The target is an endonuclease from Alcaligenaceae, or possibly one domain of it. Its site combines the face of a helix with neighboring strands and loops, offering nonpolar side chains, charged groups and exposed backbone.

Target sequence: MTEATALTLVLPWPDMRLMPNRKNGRHWGGVQSAKEQARRDGRVVAAVELGRRRFIGGDRVPVKVTFMSPDRRGRDLDNLLACIKPQIDGIAKALGIDDRRFRPLVVDDGVDPAKRGYLKIEVGEL

Starting minibinder, 65 residues: MRRLEKVPYNLLMFAEVEDEDEFVYPFEEERPDVSEEDLEAAREYYRRHRDLYRSLYEEALRELQ

Predicted starting complex, target first:
């Protein structure tokens, strides 16, 4: 049995329908469907990257999220992090761990020169 | 460690699959424990995001030069 203590995941830019504090009259079913998709996406990406390995972590599993912005507009990092909470839940499920073990949580940003927009999530021992 | 080891494994898998129906979990081993439902979910996910992952893979290859 092969074990993993760290993973690096790359995911698409967050679904802006999940941005907190939006007062735009969004349909509740649309928001719930987007959360379910994002949770499934996080589970899929982590499961594929983990492969046959079993994830091994201690009481604390560090997580670093880096948002690679598609443009140079300023963005609030804590709002971006809130948009990907469903993906983080999905990742935890794929790893077979309680997401309350994700600590410390570090958030950073950068600019994607190719203007795609994406994010990187690093999980586990560094 | 080679520089390709810093590229997420899912990027490498997508770069080598030309037909989404041929997508399989990890190159070196099959995943008999993965349900058909989960495998289809992975295929659908990578189909939706193929352009992104190909672009990131190509960038990673350029960084090795």
């Amino acid at each position: 049995m092969t074990e993993a203590t760290a993973l690096t995941l790359v995911l698409p830019w967050p679904d802006m329908r999940l941005m907190p504090n939006r007062k735009n009259g969004r349909h509740w079913g649309g928001v719930q469907s987007a959360k379910e998709q994002a949770r499934r996406d996080g589970r899929v990406v982590a499961a594929v990257e983990l492969g046959r390995r079993r994830f091994i972590g201690g009481d604390r599993v560090p997580v670093k999220v880096t948002f690679m912005s598609p443009d140079r507009r300023g963005r609030d990092l804590d709002n971006l992090l809130a948009c990907i909470k469903p993906q983080i839940d999905g990742i935890a499920k794929a790893l077979g761990i309680d997401d309350r073990r994700f600590r410390p949580l570090v958030v950073d940003d950068g600019v994607d020169p190719a203007k795609r927009g994406y994010l990187k999530i690093e999980v586990g021992e560094l | 460690m080679r520089r390709l080891e810093k590229v997420p494994y899912n990027l490498l898998m997508f770069a080598e699959v030309e037909d989404e129906d041929e997508f399989v979990y990890p190159f070196e081993e099959e995943r008999p424990d993965v349900s058909e439902e989960d495998l289809e979910a992975a295929r659908e996910y990578y189909r939706r995001h193929r352009d992104l992952y190909r672009s990131l893979y190509e960038e990673a290859l350029r960084e090795l030069q």

Every structure here, and every gain, loss or tie, is computed rather than measured. Each design is built on and compared with the reference, the best design so far, beginning with the starting minibinder.

R31I+L52F scores level with the reference and is not kept. In a binder loop, I31 loses the arginine's hydrogen bond to the backbone of target G51. On the binder's fourth helix, F52 retains leucine's contacts with target P12, R116 and Y118 and adds V10 and L11. A loss and a gain may cancel, or neither may matter much.

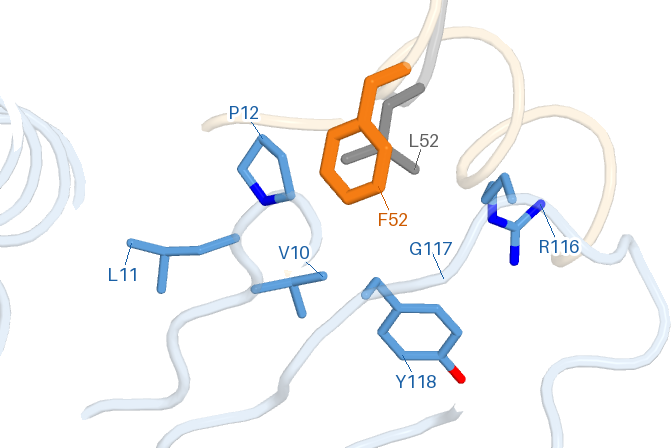
L52F, with the old side chain gray, the new one orange, and target residues including V10, P12 and Y118 blue. Each close-up shows one of several predicted models, with close polar atoms joined by dashes; the text follows the consensus of the predictions, so the two can differ.

Y45F leaves computed binding about the same, so the reference stays. Either fourth-helix ring lies against target D41, V44 and V45, and phenylalanine also reaches P12. The hydroxyl appears dispensable.

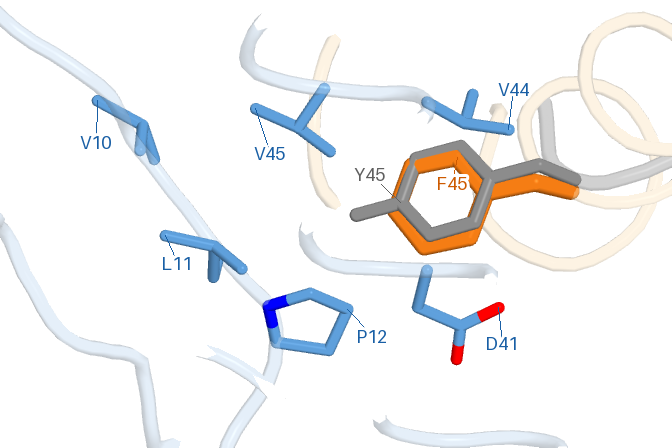
Y45F with target P12, D41, V44 and V45.

With N10H+E44D+L52F, computed binding goes up, and this design becomes the reference. On the binder's second helix, H10 keeps asparagine's backbone hydrogen bond to target E49, adds hydrogen bonds to E49 and the V10 backbone, and nestles among L9, V45 and V48. Histidine's ring can both pack and hydrogen-bond, which plausibly suits this junction of strand and helix. Binder D44 only grazes target Q37, while F52 adds target L11. The contacts point toward H10, but no change is isolated.

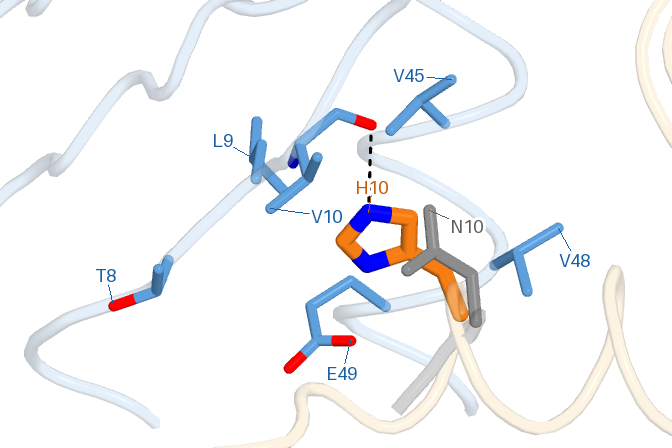
N10H with target L9, V10, V45, V48 and E49.

R48Y is predicted to weaken binding and is dropped. On the fourth helix, binder R48 rests against target Q37 and forms a salt bridge with D41. Tyrosine has no charge to offer that aspartate and finds no lasting contact instead.

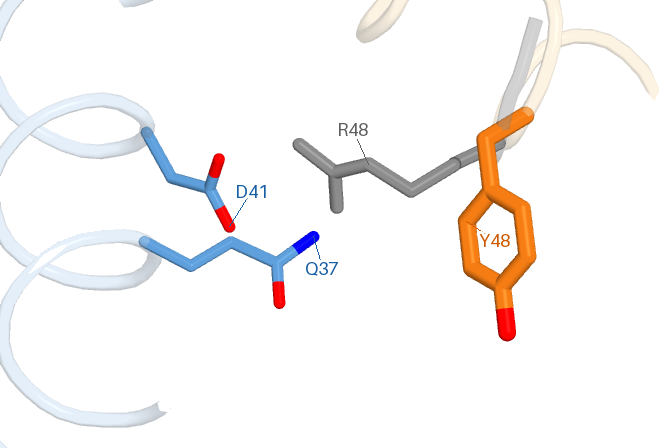
R48Y with target Q37 and D41.

S55E scores alongside the reference and is not adopted. The fourth-helix serine hydrogen-bonds to target R116, whereas glutamate merely brushes it. Placing opposite charges near each other does not guarantee a salt bridge.

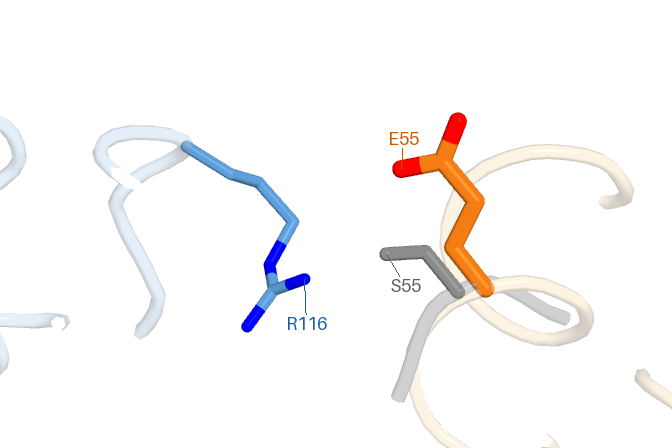
S55E with target R116.

V17P+E18K+R31I scores below the reference and is discarded. Binder loop positions 17 and 18 have no stable target contact before or after. I31 gives up the hydrogen bond to the target G51 backbone, and binder M13 and F14 come away from target V48. These losses may contribute, but the blame cannot be assigned to one change.

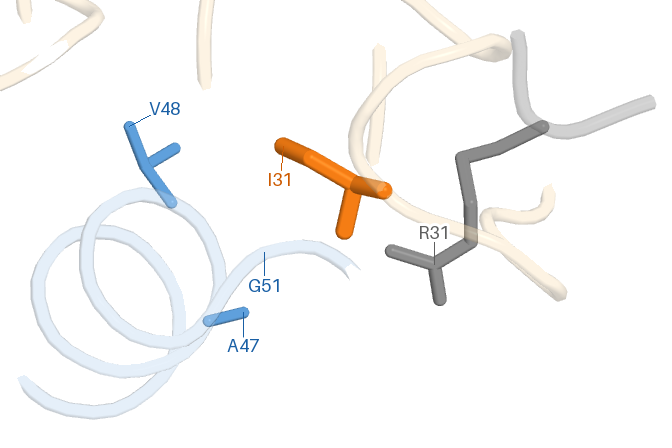
R31I with target A47, V48 and G51, the old binder superimposed on the new pose.

F52Y is expected to hurt binding, so F52 remains. The tyrosine gains hydrogen bonds to the backbone of target L11 and G117 but loses phenylalanine's packing against R116 and Y118. Burying a hydroxyl means stripping away its water, and the new bonds may not repay both that cost and the lost packing.

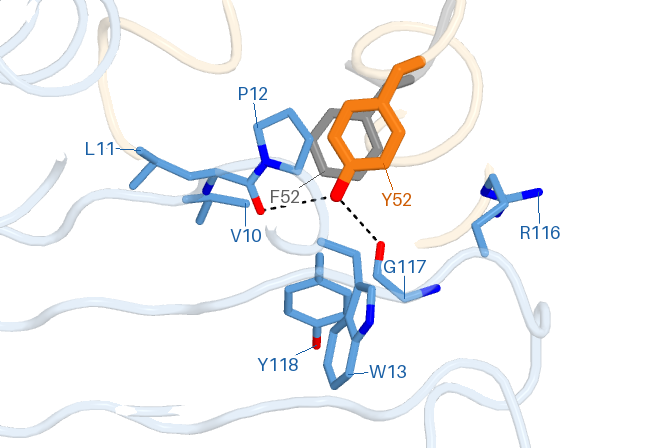
F52Y with target L11, P12, R116, G117 and Y118.

L11I+Y25R scores above the reference and replaces it. On the second helix, I11 meets target V10, where leucine had no consistent contact; its differently branched shape may fit the strand better. Binder position 25, on the third helix, stays off the target. Elsewhere, binder F27, A41 and A42 gain contacts along the target helix, while Y9 and F14 leave target V48. Either change could be responsible.

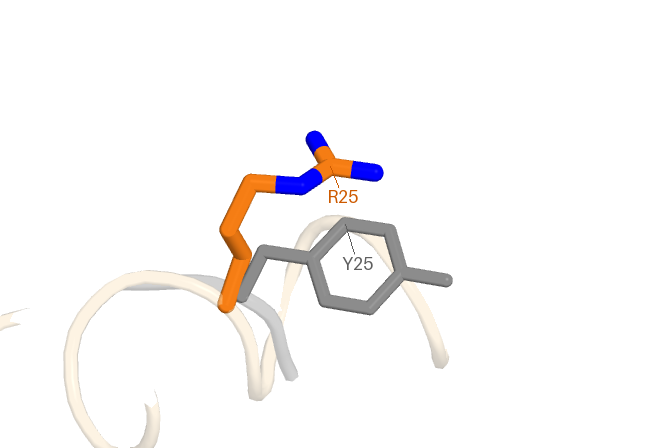
Y25R, with no target residue near enough to draw.

R48Y, now made on this new reference, sends computed binding down and is dropped again. The contact with target Q37 and the salt bridge to D41 disappear as before, supporting the inference that the charge pair matters.

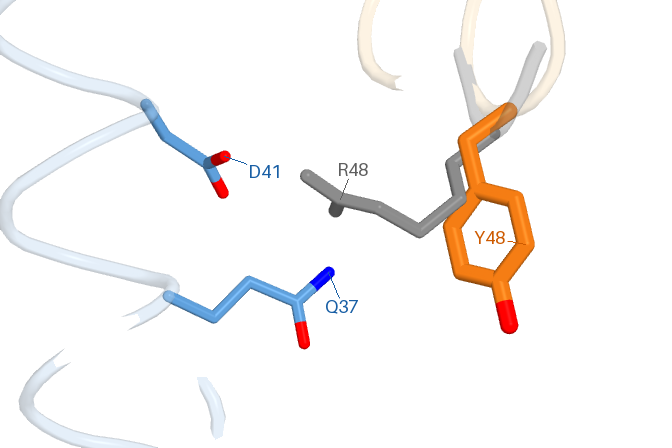
R48Y beside target Q37 and D41.

F27L is predicted to strengthen binding and is carried forward. Both third-helix side chains lie against target A47 and V48. Binder R31 now packs against target A47 and G51, and binder Y9 against target E49, so the smaller leucine may let other residues settle closer.

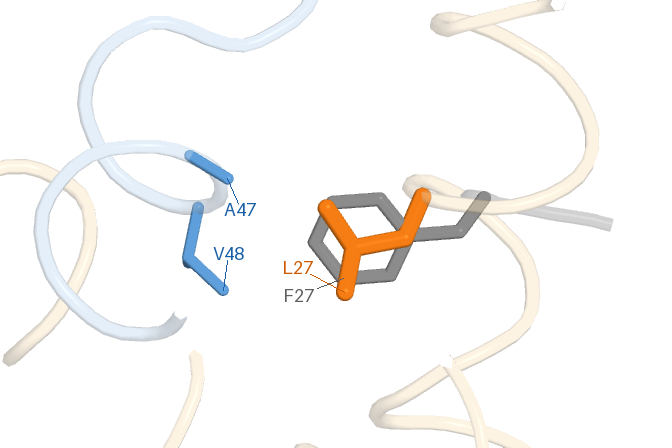
F27L with target A47 and V48.

H10Y+D44N+F52D scores far below the reference and is discarded. The binder cannot be placed reliably, so its new contacts are unknown. D44N removes a negative charge near target D41, but the design also replaces the histidine linking target V10 and E49 and swaps the ring beside target P12 for a carboxylate. Either of those could be costly.

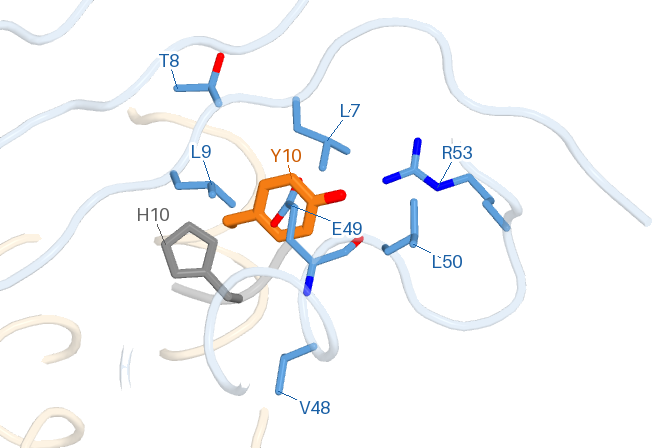
H10Y with target L9, V48 and E49, the variant superimposed on the earlier design's pose.

Computed binding goes down sharply with P8H+H10W+Y53L, and the reference stands. Binder H8 loses the loop proline's contact with target T8. W10, perhaps too bulky, touches only target V10 and makes none of histidine's hydrogen bonds. On the fourth helix, L53 loses tyrosine's packing and hydrogen bond at target V10. Much of the hold on this strand goes, though each change's share is unknown.

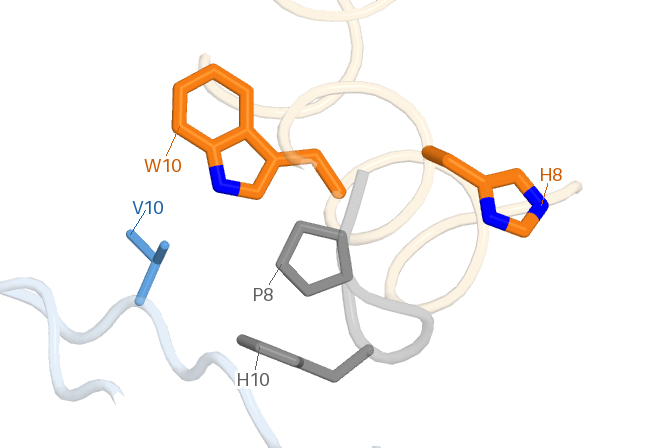
H10W and P8H with target V10, the old binder superimposed on the new pose.

V17P alone is expected to help binding and joins the reference. Neither side chain engages the target, so direct contacts do not explain the gain. Proline restricts the backbone and may steady this binder loop. Elsewhere, binder H10, F14 and E30 gain packing against target V10, V48 and G51, respectively, while binder L27 and R31 lose some. The earlier decline with V17P+E18K+R31I may therefore reflect the other changes or the different reference.

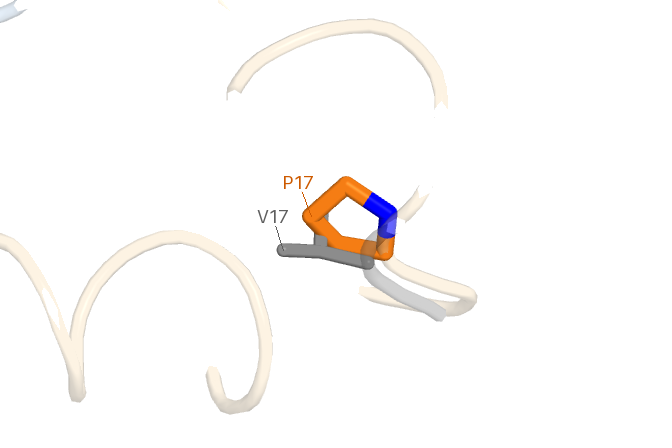
V17P, with no target residue close enough to show.

S55N makes no appreciable difference to computed binding, and serine stays. Asparagine preserves the hydrogen bond to target R116, so either small polar side chain seems to serve.

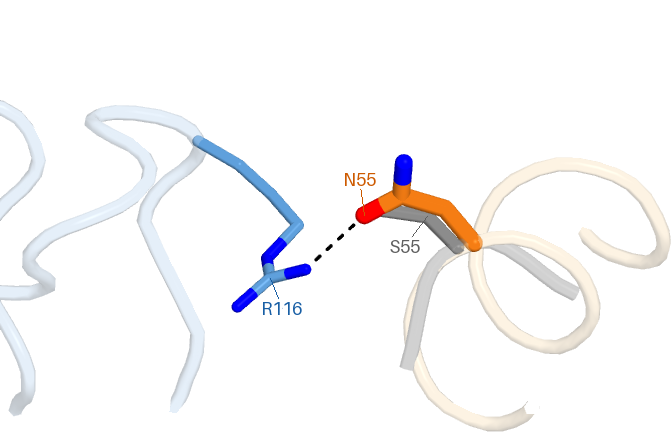
S55N with target R116.

I11V roughly ties with the reference and is not kept. The shorter valine only skims target V10, suggesting that isoleucine's fuller contact contributes little here.

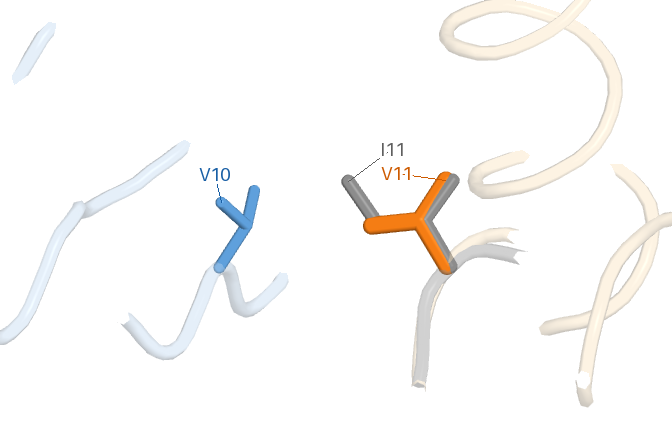
I11V with target V10.

F52D alone is predicted to weaken binding greatly and is rejected. Binder F52 fits among target V10, L11, P12, R116 and Y118, and aspartate holds on to none of them. A short, charged side chain probably cannot cover this largely nonpolar patch. This change may also be enough to account for the fall with H10Y+D44N+F52D, leaving the effects of its companions unresolved.

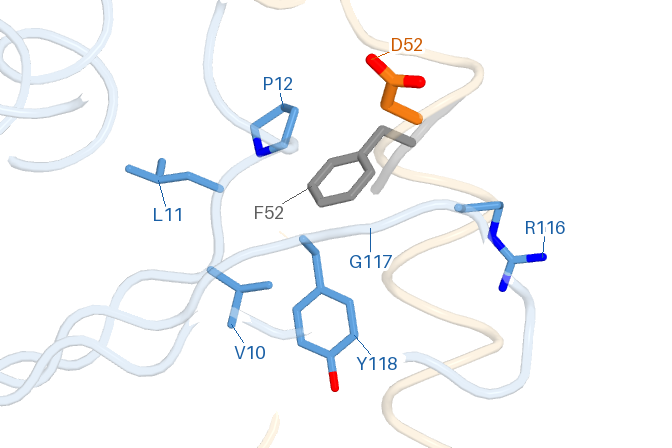
F52D with target V10, L11, P12, R116 and Y118.

The best design overall carries N10H+L11I+V17P+Y25R+F27L+E44D+L52F. It scores far above the start, and its interface is predicted with confidence.

Final sequence: MRRLEKVPYHILMFAEPEDEDEFVRPLEEERPDVSEEDLEAARDYYRRHRDFYRSLYEEALRELQ

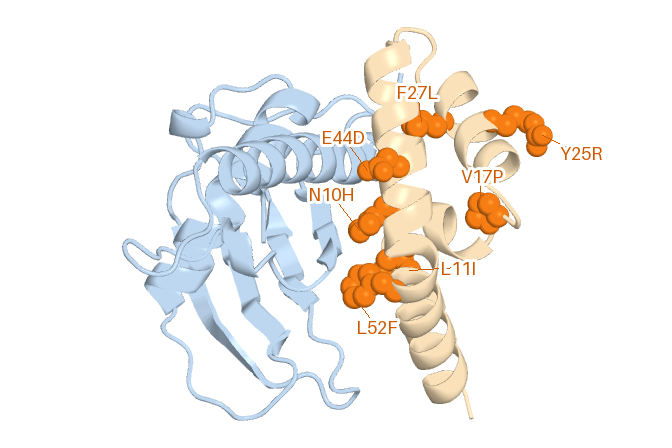
The final complex, with the target pale blue, the binder pale orange and side chains that differ from the start as orange spheres.

The predictions favor a binder that spans the target's strand and helix. Binder position 52 calls for a nonpolar side chain, phenylalanine or leucine, beside target P12 and Y118, and position 48 for arginine opposite target D41. Binder H10 and Y53 supply hydrogen bonds to the target V10 backbone, with H10 also reaching target E49, although their support comes only from combined changes. Along the target helix, leucine is favored over phenylalanine at binder position 27, and either tyrosine or phenylalanine serves at 45. Proline is favored at binder loop position 17, away from the interface, while 11 and 55 allow some variation. The predictions argue against a hydroxyl or negative charge at binder position 52, against trading the salt bridge at 48 for a ring, and against disrupting the strand contacts of positions 8, 10 and 53 together.